Side-chain substitutions in a minibinder against serine acetyltransferase

The target was serine acetyltransferase from Enterobacterales.

Target sequence: MLKNIGHVWREVKAAGSIKAKLVILLFRLSTIYQSSNALLKIISIPFVVLNKVINEWLFCVEIPHRTQIGFGLKIYHPHCIVVNSDVIIGANCTLRQGVTIGSVINREGHTTKSPVLGNQVELGANAILLGDITLGDNVKVGAGTVVTKSLAAGKVVVGYGARELN

Starting binder sequence: GKREKLKDEGEELMGRIGQKAIDAPLSSSPEERANMRTYFLLFIIGMFLSDEELPAFMEFAKQYV

Computed backbone of the complex, before any changes:
Amino acid sequence: MLKNIGHVWREVKAAGSIKAKLVILLFRLSTIYQSSNALLKIISIPFVVLNKVINEWLFCVEIPHRTQIGFGLKIYHPHCIVVNSDVIIGANCTLRQGVTIGSVINREGHTTKSPVLGNQVELGANAILLGDITLGDNVKVGAGTVVTKSLAAGKVVVGYGARELN
Amino acid sequence: GKREKLKDEGEELMGRIGQKAIDAPLSSSPEERANMRTYFLLFIIGMFLSDEELPAFMEFAKQYV
Repeated sequence: MLKNIGHVWREVKAAGSIKAKLVILLFRLSTIYQSSNALLKIISIPFVVLNKVINEWLFCVEIPHRTQIGFGLKIYHPHCIVVNSDVIIGANCTLRQGVTIGSVINREGHTTKSPVLGNQVELGANAILLGDITLGDNVKVGAGTVVTKSLAAGKVVVGYGARELN
Repeated sequence: GKREKLKDEGEELMGRIGQKAIDAPLSSSPEERANMRTYFLLFIIGMFLSDEELPAFMEFAKQYV
């Protein structure tokens, strides 16, 4: 679809650094592997490999090619990012360095579903989202904040500030 | 304003060029299959240009759609 391809172009153009442009471009090209067209799947295999070798292994940005992420993704300082493959992220979301989005092992010993994020969610540096949770549209998560419970749309959450020790 | 209009026009033009890059290897025409490299390069180059460089590049790229 022409609209989706143009959205990828704009998304990559808008990225603020060459590293961010490469990370987003390789991820988006790797998602072509999900096409029902066998020729496009085959053509996309090199990009699946590059998303692993360049993004994950070299740049330390782990966003598997199967991950469903809406267009308008912004990644500031793309390093040390881990996103589980079953995470869902809406349109126009922002990720920063050190962000982790993943599942947990529950009390029964089973892996939970991973987080689902709405549109225009902003994650601060080293934000950690864990478990079967949903973040509504326009949620903002402060730097270094650990989120283990769902958040309604528009919420702004932070962890504790600095604490003095004597 | 002007920057948003430029980005909107770029998104549309480059979407068309990107679609040609995807369609070209599927074409029955050998010439169009060979054009895939041109379409892909135009698509990629535009992503890395500054907002100052982009209008001239887009004018050049329009001849391919």

Nothing was measured in the laboratory; all structures and effects on binding are a model's predictions.

The first trial made the substitution M47T in the binder's second helix, and it was predicted to be tolerated. Methionine had lain against target W9, V12 and L25 and formed a backbone hydrogen bond with target K21. The shorter threonine kept only V12. New contacts elsewhere, including binder L26 with target L40 and binder F40 with target L29, may have offset the loss. The starting design remained the parent, meaning the best design so far, on which the next substitution was made.

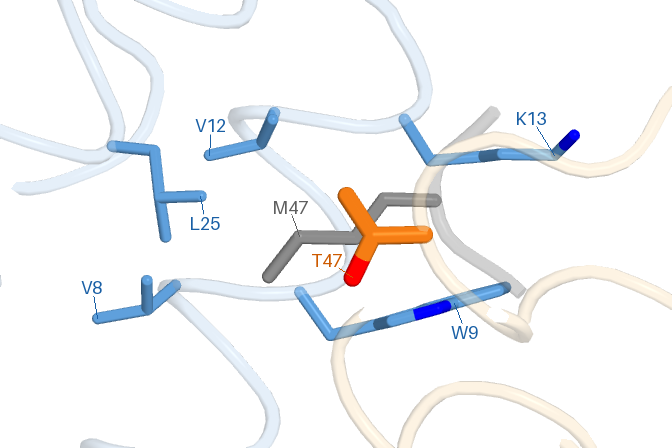
M47T near target W9, V12 and L25, with the old side chain in gray, the new one in orange and target residues in blue. These views use one predicted model apiece and draw its polar contacts as dashes; a bond that most other predictions lack is treated as absent in the text.

P25A, in the first helix, was predicted to be advantageous. Proline had made no lasting contact with the target, whereas alanine grazed target I43, and the neighbouring binder L26 gained a contact with target L40. Proline lacks the amide hydrogen that helices use for bonding, so its removal may have let this segment settle against the hydrophobic patch. This design became the parent.

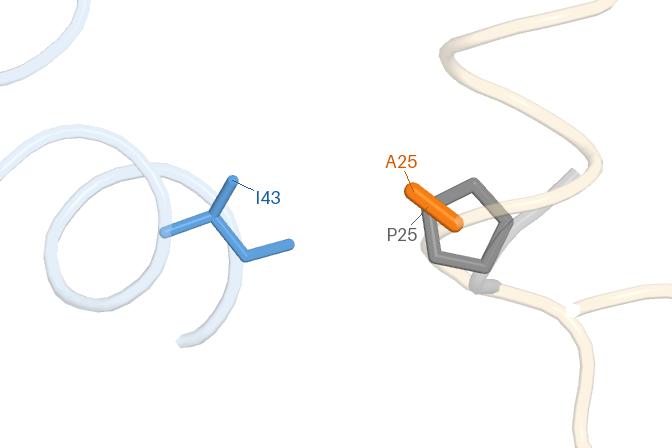
P25A with target I43.

The third trial, M47A, had a neutral predicted effect. Alanine gave up target L25 but still met target W9 and V12 and kept the backbone hydrogen bond with target K21. The far end of the methionine therefore seemed to add little. The parent was unchanged.

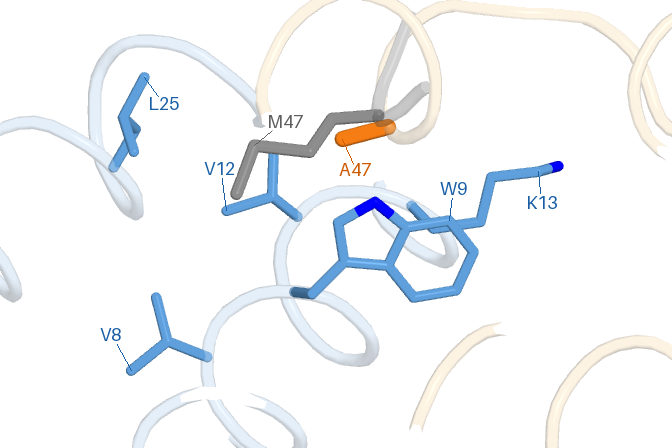
M47A with target V8, W9, V12, K13 and L25.

For L54M, in the third helix, the predicted effect was negative. Leucine had rested on target W9, and the longer methionine reached both W9 and target K13. However, the salt bridge between binder D51 and K13 disappeared. A flexible nonpolar contact with the lysine was probably poor compensation for a charge pair, and leucine was retained.

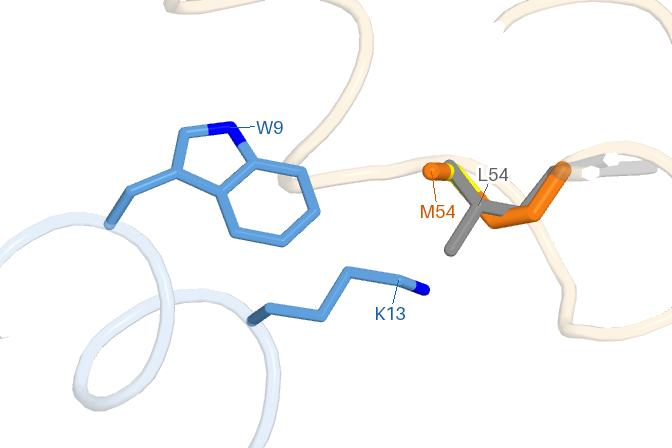
L54M with target W9 and K13.

G15S, in the first helix, was predicted to be damaging. Glycine had only brushed target L2, I5 and G6. Serine pressed more fully on L2 and I5, while binder E11 lost its packing against target H7. Where helices approach closely, even a small added side chain can shift their fit, which may have happened here. The parent kept its glycine.

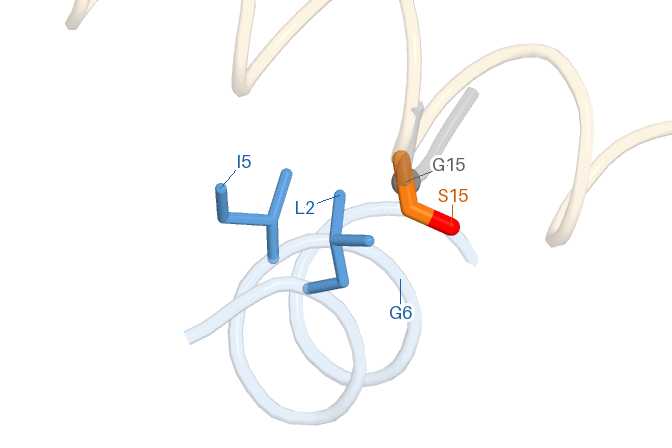
G15S with target L2, I5 and G6.

The sixth trial placed D51Q in the loop between the second and third helices, with a negative predicted effect. Aspartate had formed a salt bridge with target K13, which the uncharged glutamine scarcely reached. New packing of binder L54 on K13 and binder M58 on target W9 apparently did not make up for it. As with L54M, a poorer result accompanied the loss of this charge pair, and the substitution was dropped.

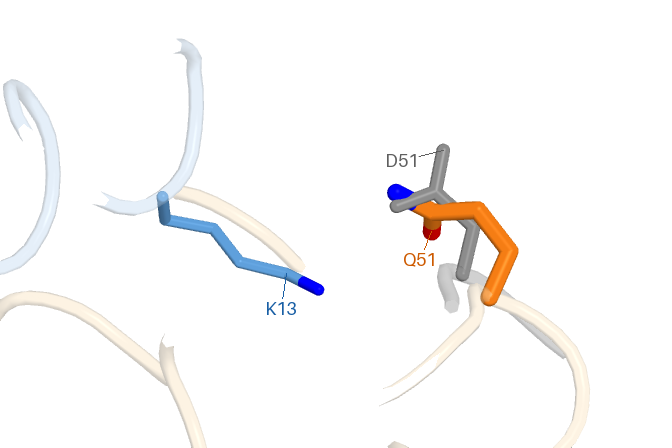
D51Q with target K13.

G46S, in the second helix, had a positive predicted effect. Glycine had made only glancing contact with target W9, but serine packed against it and formed a hydrogen bond to it. A small hydroxyl suits a tryptophan neighbour, whose ring NH can donate such a bond. Binder F43 lost its backbone hydrogen bond with W9, while binder F40 and M47 gained contacts with target F47 and V8, respectively, so the benefit may have extended beyond the serine itself. G46S joined P25A in the parent.

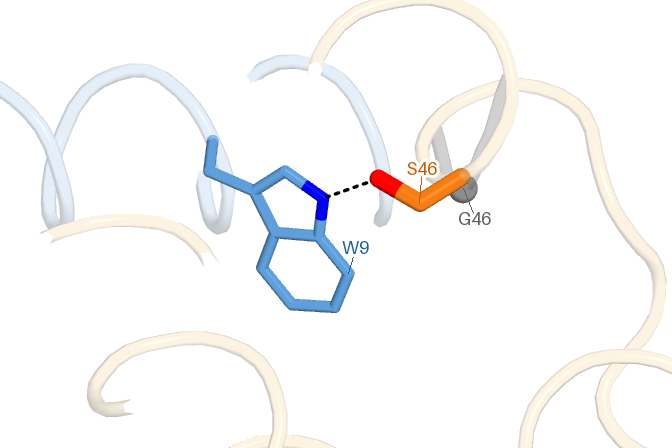
G46S with target W9.

M47A was then tried on this parent and was predicted to be tolerated. Shortening the side chain removed contacts with target V8 and L25, leaving those with target W9 and V12 and the backbone bond with target K21. This suggested that the new V8 contact had not been the main benefit of G46S. Methionine stayed.

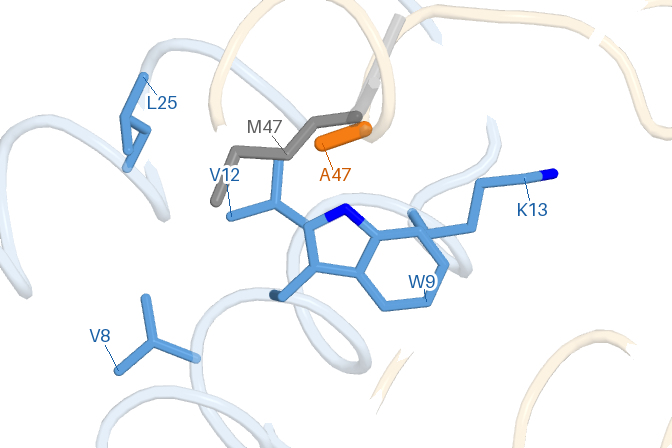
M47A among target V8, W9, V12, K13 and L25.

The ninth trial, R3H near the start of the first helix, made no appreciable difference to the prediction. Neither arginine nor histidine held a persistent contact with the target, so there was presumably little to gain or lose. The substitution was not carried forward.

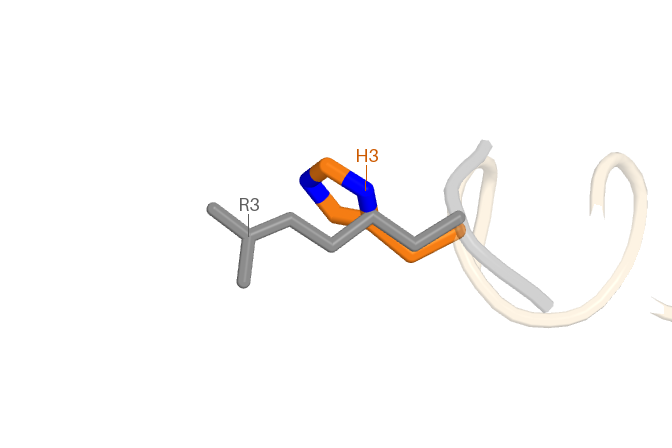
R3H, with no target residue near enough to be drawn.

M47V, in the second helix, was predicted to be tolerated. Like alanine, valine retained target W9, V12 and the backbone bond with K21, but fell short of target V8 and L25. Binder S46 stopped packing on W9 while keeping its hydrogen bond, a hint that the bond was the more useful part of that interaction. The parent stood.

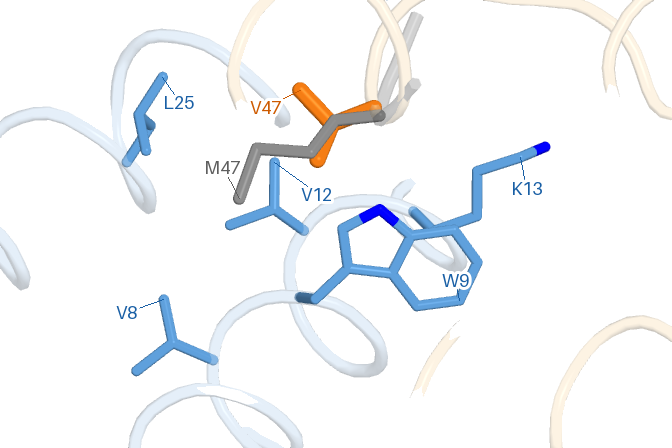
M47V with target V8, W9, V12, K13 and L25.

The predicted effect of K7P, in the first helix, was negative. Lysine had lightly touched target W9 and R10, whereas proline had no stable partner. Binder E11 gained packing on W9, and binder M47 lost target V8. These modest changes explained little, and a likelier cause was the strain that proline places on a helix. It was not adopted.

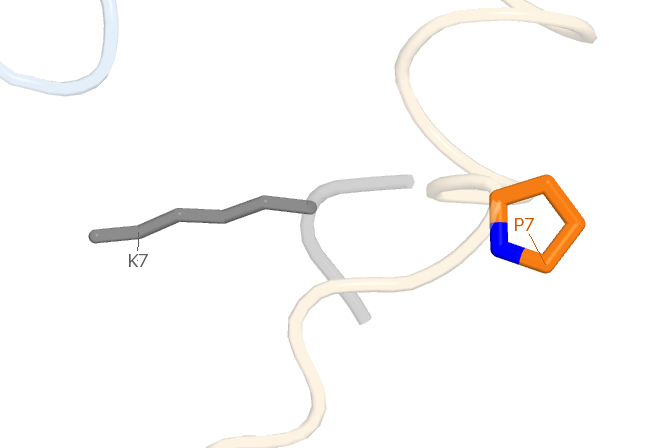
K7P, with the old binder laid onto the new pose and no target residue near enough to be drawn.

In the twelfth trial, I44W in the second helix was predicted to be severely damaging. Isoleucine had sat against target L25, and tryptophan reached target L22 as well. Yet binder F40 lost target L29 and F47, and binder M47 lost target V8. The bulky indole probably propped the helix away from the target, gaining a local contact at the expense of the turns on either side. Isoleucine was kept.

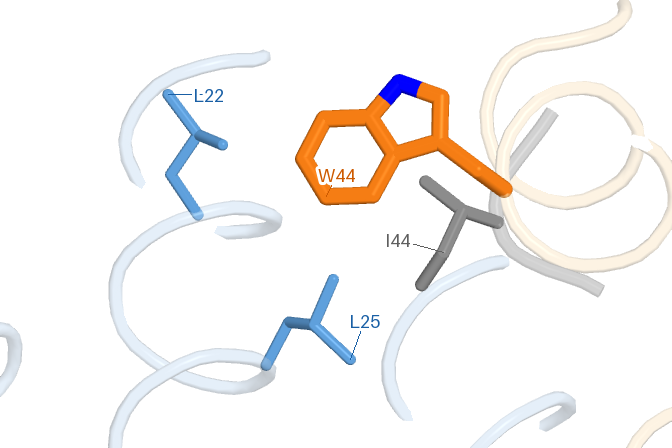
I44W with target L22 and L25.

M14F, in the first helix, had a neutral predicted effect. Both methionine and phenylalanine lay against target W9, and in the variant binder E11 packed there too. This position appeared to accept either a flexible or an aromatic hydrophobic group, with no evident reward for pairing two rings. The parent did not change.

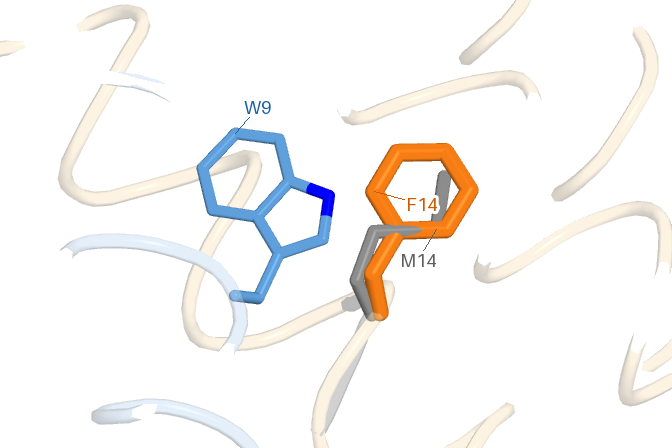
M14F with target W9.

S46W, in the second helix, had a strongly negative predicted effect. Serine had supplied both packing and a hydrogen bond to target W9. With tryptophan, the binder could not be placed reliably on the target, so no new contacts could be read. Since glycine had been accommodated and serine preferred, the space was probably too tight for a large ring. Serine remained.

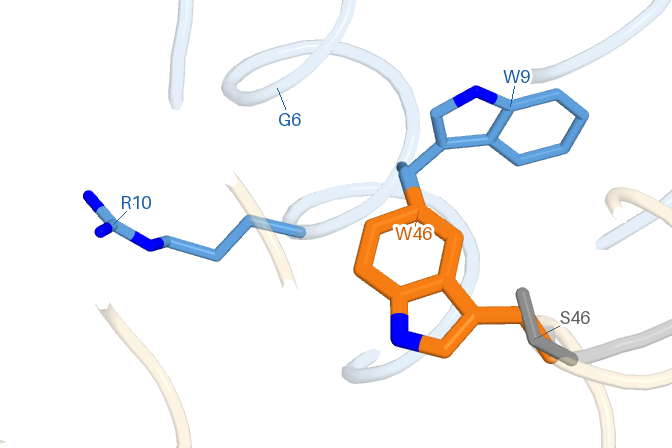
S46W with target G6, W9 and R10.

The fifteenth trial, K7I in the first helix, was predicted to be advantageous. Where lysine had only skimmed target W9 and R10, isoleucine packed against both and against target K13, and binder E11 also closed on W9. Arginine and lysine have hydrocarbon stems that can form a nonpolar surface with a nearby tryptophan. Isoleucine plausibly covered that surface while removing a positive charge from a positive neighbourhood. Proline had removed the same charge, but offered no such packing and fits helices poorly. Although binder R3 now lay near the similarly charged K13, K7I entered the parent.

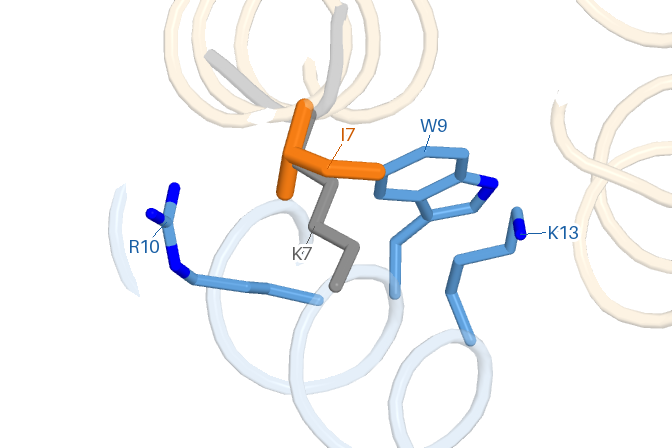
K7I with target W9, R10 and K13.

R16H, further along the first helix, was predicted to be tolerated. Arginine and histidine each leaned on target L2. Because leucine offers no charged partner, the contact probably needed only some side-chain surface, which either residue could provide. Arginine was left in place.

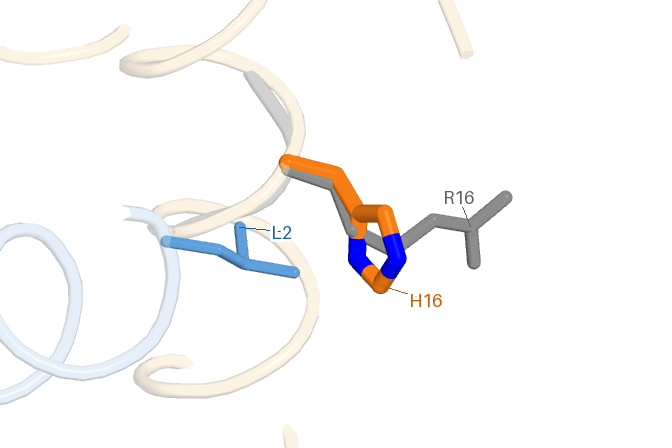
R16H with target L2.

When M47A was made in the parent containing I7, its predicted effect was neutral. Alanine again lost target V8 and L25 while preserving the contacts with target W9, V12 and K21. Binder F48 picked up target I18, and binder I7 slipped off W9. The long side chain thus looked dispensable in this background too, though removing it brought no gain, and the parent kept it.

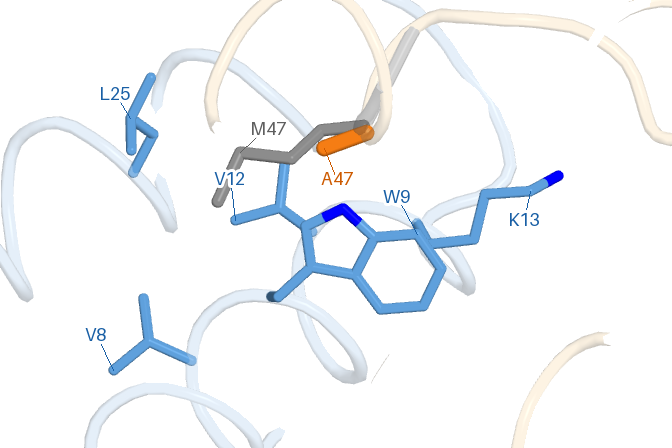
M47A beside target V8, W9, V12, K13 and L25.

L42I, in the second helix, was predicted to be tolerated. Neither residue engaged the target consistently, and exchanging one hydrophobic isomer for another presumably left the binder's own packing much as it was. The substitution was set aside.

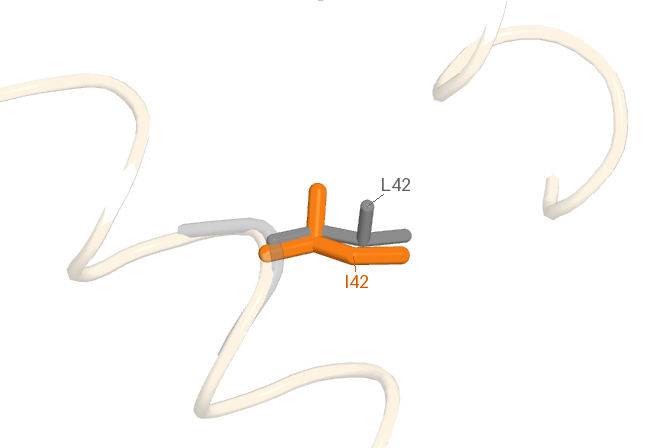
L42I, with no target residue close enough to be shown.

The nineteenth trial, F48R at the end of the second helix, was predicted to be highly damaging. Phenylalanine had covered target K21 and L25, but arginine left both and lay against target I18. Binder I44 also lost L25, and binder M47 lost target V8. A positive side chain was probably ill suited to a site made of a leucine and a lysine. Binder R3 was no longer close to target K13, but any relief of repulsion was evidently insufficient, and phenylalanine was retained.

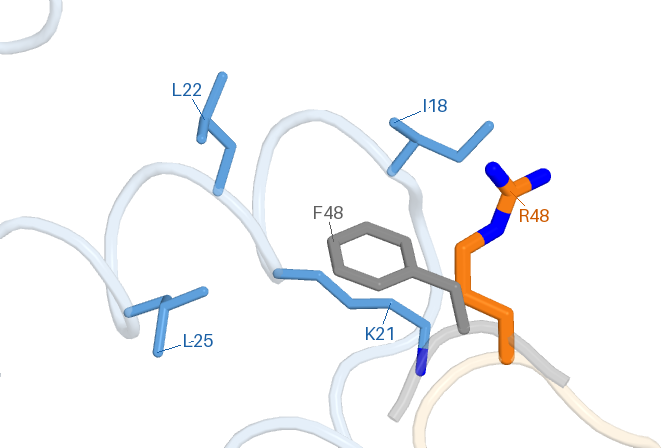
F48R with target I18, K21, L22 and L25.

The best design overall came from the fifteenth trial and carried P25A, G46S and K7I. It was predicted to be far better than the starting design, and its interface was modelled with confidence.

Final binder sequence: GKREKLIDEGEELMGRIGQKAIDAALSSSPEERANMRTYFLLFIISMFLSDEELPAFMEFAKQYV

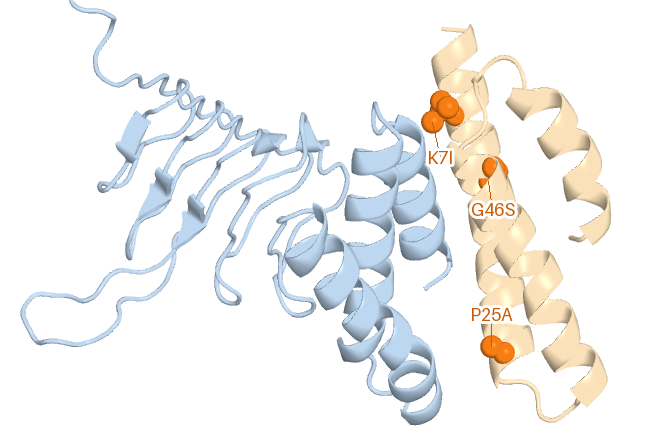
The whole final complex, with the target in pale blue, the binder in pale orange and the side chains that differ from the start as orange spheres.

The predictions favored a binder that surrounded target W9 closely without crowding it. Binder I7, E11, M14, F43, S46, M47 and L54 all met this residue. Position 46 did best with a small hydrogen-bonding side chain, and position 7 with a branched hydrophobic one that also covered target R10 and K13. Leucine was preferred to methionine at binder position 54. Acidic residues complemented the nearby positive charges, with binder D8 and E11 pairing with target R10 and binder D51 with target K13. Only the last of these pairs was probed, and both substitutions that broke it were predicted to be damaging.

Along the rest of the interface, the predictions favored hydrophobic side chains of fitting size, with binder I44 and F48 over target L25, and alanine rather than proline at binder position 25. Binder I22 on target M1 and I5, binder L26 on target L39 and L40, and binder F40 on target L29 and F47 extended this surface, although they were never varied. Binder position 47 accepted alanine, valine or threonine despite the wide reach of its methionine, and positions 3, 14, 16 and 42 each accepted the one alternative tried.

The binder changes that the predictions disfavored most were tryptophan at position 44 or 46 and a positively charged arginine in place of F48. Proline at position 7, serine in place of the close-fitting G15 and loss of the charge at position 51 were also unfavorable. Added contact at a single residue was a poor guide to predicted binding, since positions 15, 44 and 54 all gained contact in designs that fared worse, each time while a neighbour lost an interaction.